Side-chain substitutions in a nanobody against an SIS domain protein

The target is an SIS domain-containing protein from Alteromonadaceae. Its site combines a largely hydrophobic helical surface with neighboring loops and the C-terminal tail.

Target sequence: MQELIKQSFTESIHTKIAALDVLAPIIETAAMTMLNALLAEKKIICCGESFSHPISLILANALNYKLEHERPGLPAITLCPDPMLSSMLSDEDQATQQFAIQLRAIAQAGDVLVIISSHPNSPTALRTIEAALSKDMLVVALTGSDGGEIAGLLGPNDVEIRVPSDIPIRINEVHQLVTHSICDAIEKTLFPGM

Starting nanobody sequence: QWQLVESGGGLVQAGGSLRLSCTASGFTVSDFSMGWYRQTAGNEREWVAFIWPGGSTHYADSVKGRFTISRDNAKNTVYLQMNSLKPEDTAVYYCAATRVMGGEIYDYWGQGTPVTVSS

Here is the predicted structure of the unmutated complex.
Amino acid sequence: MQELIKQSFTESIHTKIAALDVLAPIIETAAMTMLNALLAEKKIICCGESFSHPISLILANALNYKLEHERPGLPAITLCPDPMLSSMLSDEDQATQQFAIQLRAIAQAGDVLVIISSHPNSPTALRTIEAALSKDMLVVALTGSDGGEIAGLLGPNDVEIRVPSDIPIRINEVHQLVTHSICDAIEKTLFPGM
Amino acid sequence: QWQLVESGGGLVQAGGSLRLSCTASGFTVSDFSMGWYRQTAGNEREWVAFIWPGGSTHYADSVKGRFTISRDNAKNTVYLQMNSLKPEDTAVYYCAATRVMGGEIYDYWGQGTPVTVSS
């Protein structure tokens, strides 16, 4: 049993090492995209499905409240699964539209979608990104593998943080580190006395 | 050349008031997010008050209701009105300005102004 546990740690460490130099400048670009939006008094809309949903909640809460030190709350929300909406959409064979519908109702031009997906070909993630682009949002996509169809939707001002792994749970472990790194960079830039 | 200069610090008795000023030269304060920070000896700086370019204001819990940040664009100056001062407000107060433009971070600090609140 210990050998299986040690193997999991080793895989996570190797994924983070493989990501380090490749992702660091891309994470900086994502943080700058979000920082520009916040300084323009726009909001961050966070989204993730399945195991990526808790990571999107962590990101929004770290922005709303704080990561470590007291500072002003930053405008962020998470698109949450709604059981009533999910049921209605499933009845019409439109389950993939759940986040897109919410996003179209609340997004404004210049807002940033931060979408977290360990499955870059997810139809739900694709519909959400399409809705964001139709609302003139910028997109920061936390992905993995080869970026899939998500990579193909992004324009030159959007950012893809692609984790170099095909294993969803290892991808999500890096995504959590990325969200903390972005929040830390934004906080220390806006509130440098911390 | 880009500068922030704080003034208005000094010694005051508990319950008293001070107004700190932060005057910018070389840039326009309304284009920047502006904040006040304070530091006591041997501790990290802490955030006190913040004003967005659009004018929205925010305060640390320890100063809410007692401190007010404001901006006078004509004088290119940001103020911190500090009322009902307590000994724990004793610190060096710093003004900072931040803007992101063209992919670059513009971040300016003042030299600090000491405030001492006697019991």

Numbering runs sequentially along each chain and follows no antibody scheme. The target's helices contribute M32, L35, N36, L38, L39, T189 and L190 to the site, its loops add E41, E70, R71, P72 and L74, and its tail runs from F191 to M194. All structures and binding changes here are computed, and none has been checked by measurement.

Each mutant is made from the template, meaning the best design so far, and compared with it. The starting nanobody is the first template.

The binder's F50, in CDR2, rests against target P72 and F191. Would you agree that F50R makes a better binder? The prediction disagrees: binding is far worse. The mutant has no reliable modelled pose, probably because a charged, flexible arginine is a poor substitute for a phenyl ring against these nonpolar rings.

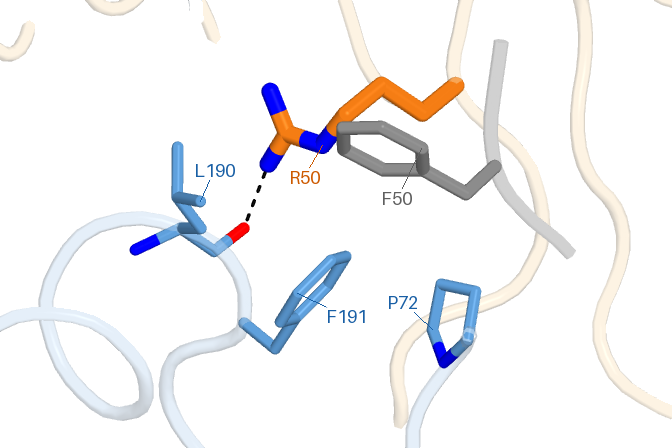
F50R is shown near P72, L190 and F191, with the old side chain gray, the new one orange and target residues blue. Throughout, dashed lines are the polar contacts of just the one model drawn; the text goes by what most predictions agree on, which may be fewer bonds.

In CDR3, the binder's V100 contacts target L35, N36 and L39. Where does V100Q land relative to the template? Below it in predicted binding. Its placement on the target is uncertain, but a longer, polar glutamine plausibly suits the two leucines less well than compact valine does.

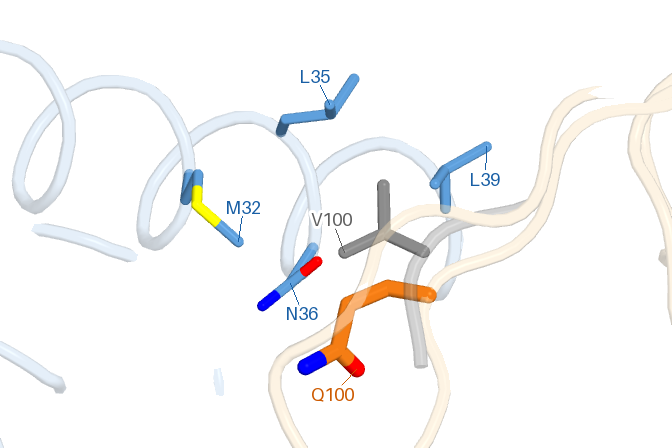
V100Q is shown with target M32, L35, N36 and L39.

The binder's R99, also in CDR3, only grazes target L39. Is R99W good or bad for binding? Very bad, according to the prediction, and no dependable pose emerges. So faint a contact does not explain the loss; arginine may instead help to hold the loop in shape.

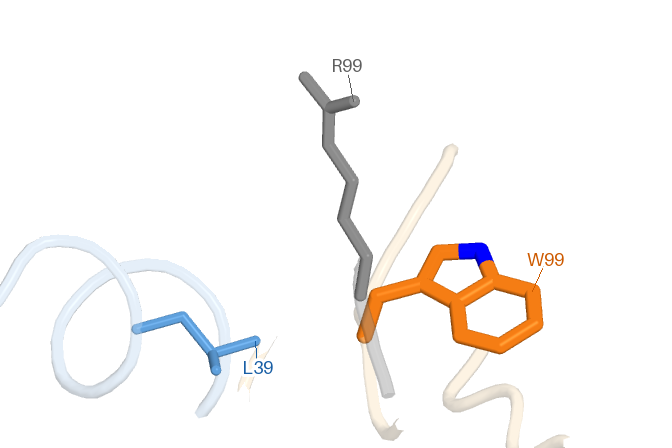
R99W is laid onto the template's pose beside target L39.

Imagine a binder that differs from the template only by I105T, at a CDR3 residue lying against target M32 and T189. How would its affinity compare? Predicted affinity is far lower. The new contacts cannot be assigned with confidence. Threonine keeps the branching but is shorter and carries a hydroxyl, so it likely offers M32 too little hydrophobic surface.

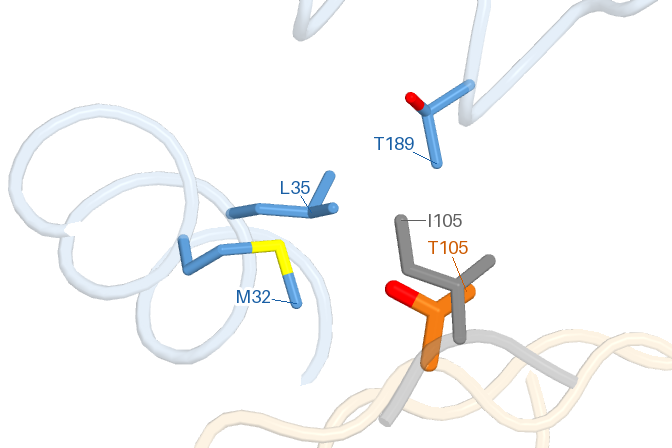
I105T appears with target M32, L35 and T189.

The binder's S33, in CDR1, just reaches target L39 and L190. Suppose someone claims that S33L binds better than the template. Do you agree? The prediction does, by a wide margin, and this mutant becomes the template. L33 packs against both leucines, probably filling hydrophobic space that serine leaves open.

Other contacts shift too. Binder Y37 and W47 gain target M194, and binder S56 gains a hydrogen bond to target E41. Binder W47 and D61 lose their contacts with target E70, and binder W52 no longer packs against target L190.

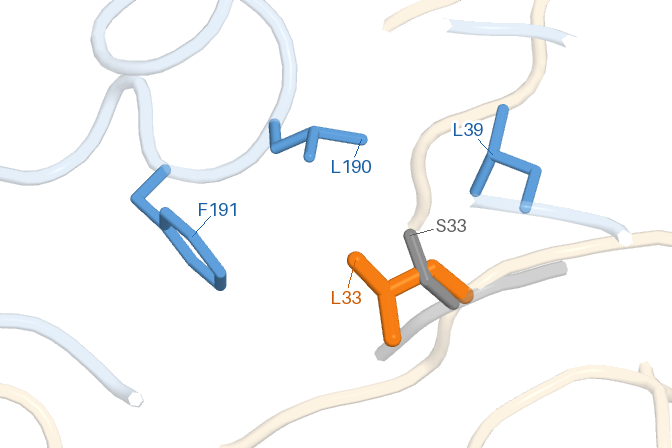
S33L is shown among target L39, L190 and F191.

The binder's S56, in CDR2, now hydrogen-bonds to target E41. Where does S56K land relative to the template? Its predicted binding falls below the template's. Lysine makes only glancing contact with E41 despite their opposite charges. The short hydroxyl seems well placed for a bond that the long side chain does not replace.

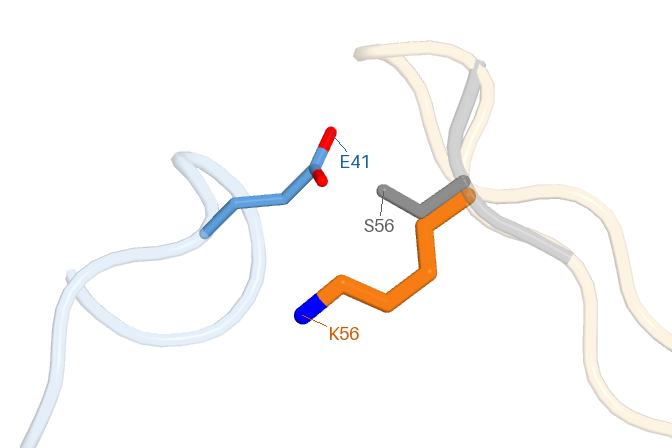
S56K is shown beside target E41.

In this template, the binder's V100 sits against target M32, L35 and L39. Is V100Y good or bad for binding? It is predicted to be very bad, and the mutant finds no convincing pose. Tyrosine is probably too bulky for this spot on the helix. Together with V100Q, this suggests a preference for a small nonpolar side chain.

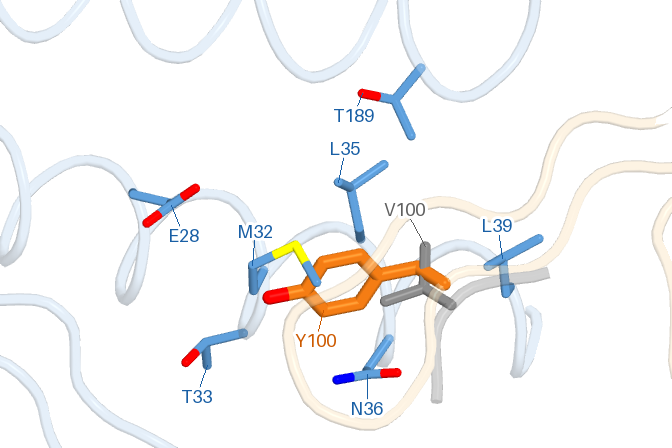
V100Y is laid onto the template's pose near target M32, L35, N36 and L39.

The binder's T98, in CDR3, lightly touches target T189, L190 and P192. If T98I were the only substitution, how would affinity compare? It is computed to be far lower. I98 packs against L190 and P192, while binder D107 loses its packing with P192. These contacts hardly explain so large a drop, though the extra bulk might displace CDR3.

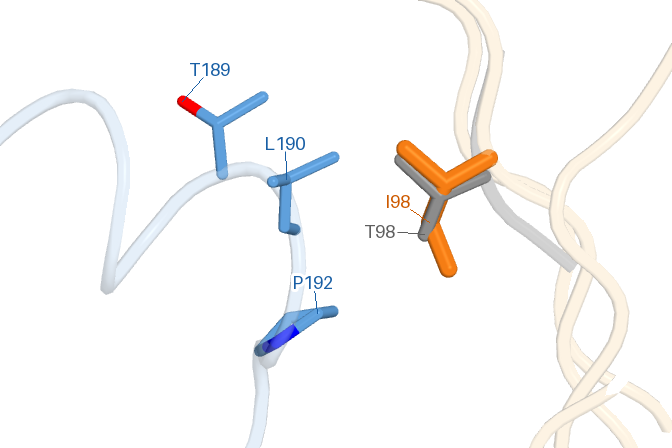
T98I appears with target T189, L190 and P192.

The binder's P53, in CDR2, makes marginal contact with target L39. Would you agree that P53W improves on the template? The prediction says no: binding is far worse, with no trustworthy pose. Proline may shape the turn that positions the binder's W52 and G54, and a large indole could distort that turn or crowd the target.

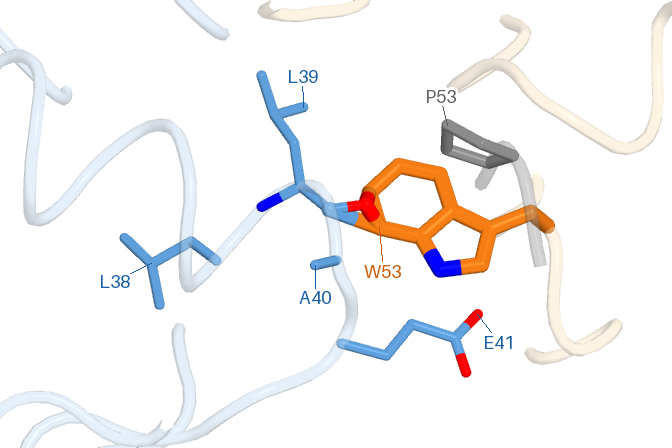
P53W is shown with target L38, L39, A40 and E41.

The binder's E104, in CDR3, brushes target M32. Where does E104K land relative to the template? About on par in predicted binding, and it is not carried forward. K104 makes no lasting contact with the target, which may be why reversing the charge matters so little.

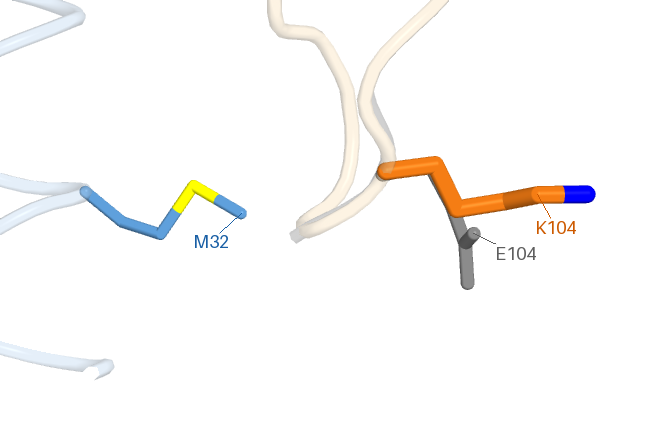
E104K is shown near target M32.

Near the end of CDR3, the binder's D107 lies against target P192. Is D107S good or bad for binding? Good, by prediction, and it joins S33L in the template. S107 only skims P192, while binder T98 regains packing with target T189. Removing a carboxylate from beside a nonpolar ring may lower the cost of shedding water, or the smaller residue may let the loop settle.

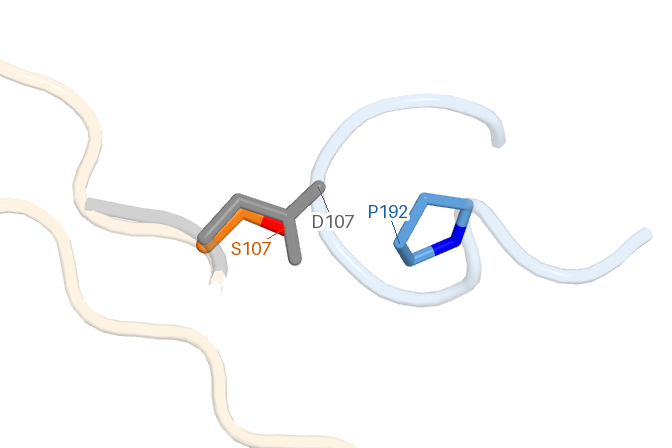
D107S is shown beside target P192.

Picture the template with F50W alone, replacing the binder ring that meets target P72 and F191. How would its affinity compare? Modelled affinity is far lower, and the pose is unresolved. Since arginine also fares badly here, the space probably calls for phenylalanine's size and shape as well as its nonpolar character.

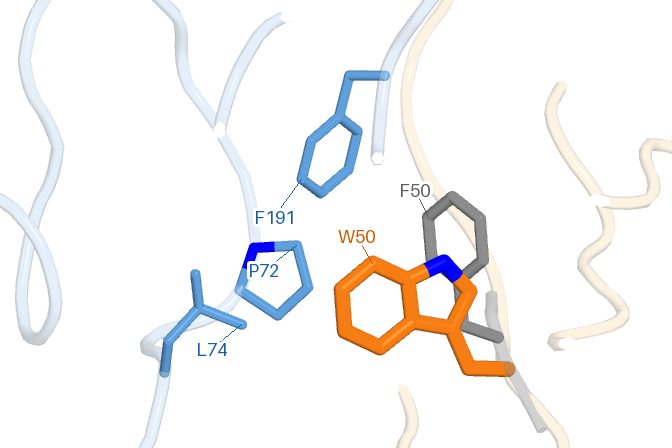
F50W appears with target P72, L74 and F191.

The binder's H58, in CDR2, also leans on target P72. Would you accept the claim that H58N is a better binder? The prediction supports it, and H58N enters the template. N58 still packs against P72, while binder T98 loses its packing with target T189. The contacts leave the gain unexplained, although a smaller amide may fit more easily beside this target loop.

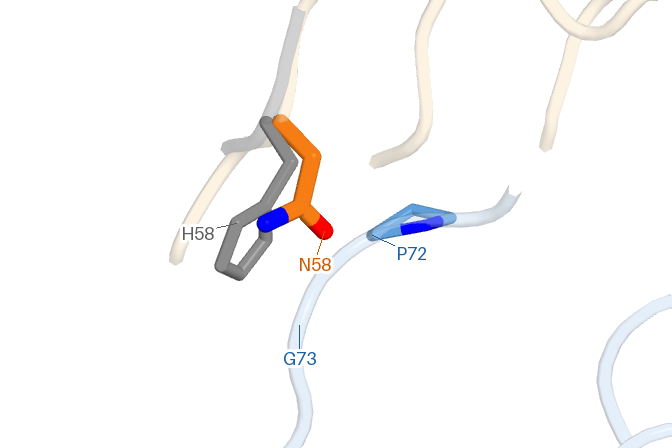
H58N is shown with target P72 and G73.

The binder's I105 still spans target M32 and T189. Where does I105P land relative to the template? Below it in computed binding. P105 keeps T189 but loses M32, and may also constrain the backbone. As with threonine, the likely shortfall is in hydrophobic reach toward the methionine.

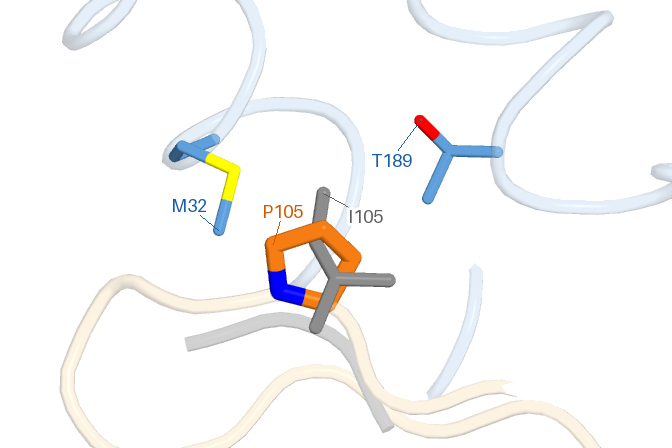
I105P is shown with target M32 and T189.

The binder's R99 remains in faint contact with target L39. Is R99V good or bad for binding? Bad, with a large predicted loss. V99 has no persistent target contact, but there is little contact to lose. With both small valine and large tryptophan disfavored, arginine's charge or hydrogen bonding may support the binder's own conformation.

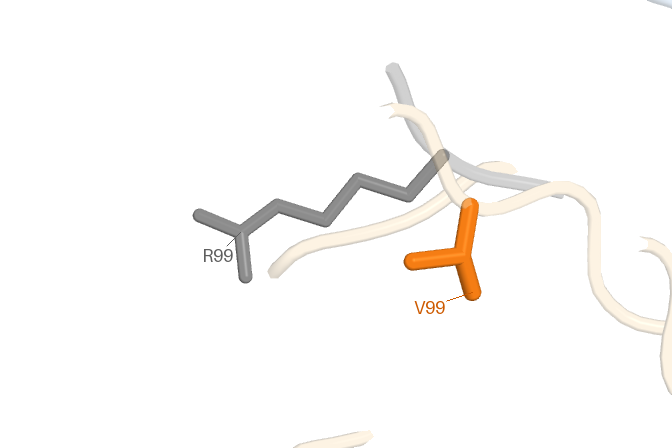
R99V is shown with no target residue close enough to draw.

The best design of the series is S33L+H58N+D107S. It is predicted to bind far better than the starting nanobody, and its interface is modelled with confidence.

Final nanobody sequence: QWQLVESGGGLVQAGGSLRLSCTASGFTVSDFLMGWYRQTAGNEREWVAFIWPGGSTNYADSVKGRFTISRDNAKNTVYLQMNSLKPEDTAVYYCAATRVMGGEIYSYWGQGTPVTVSS

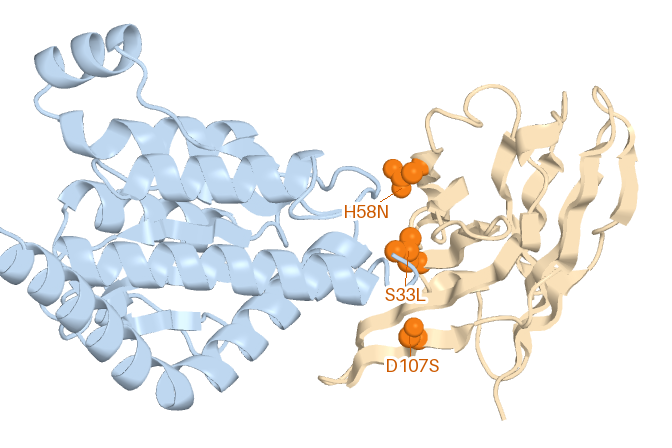
The final complex shows the target in pale blue and the binder in pale orange, with the S33L+H58N+D107S side chains as orange spheres.

Against this target, the predictions favor closely sized hydrophobic side chains. On the helical surface, binder L33 meets target L190, compact V100 meets target M32, L35 and L39, and I105 reaches target M32 and T189. Binder F50 supplies a phenyl ring against target P72 and F191, and binder W52 covers target L38, L39, E41, L74 and F191. Framework residues Y37, R45, W47 and W109 together contact the target's tail and R71–P72 loop, though they, like W52, are not varied here.

Around these contacts, the predictions favor small polar residues: serine at binder position 56, which joins the G54 and G55 backbone in hydrogen-bonding to target E41, asparagine at 58 and serine at 107. They also favor keeping the binder's P53 and R99 despite their scant contact, while position 104 tolerates either charge. They disfavor extra bulk at binder positions 50, 53, 98 and 100, polar or charged replacements at 50, 100 and 105, proline at 105, and lysine in place of the hydrogen-bonding serine at 56.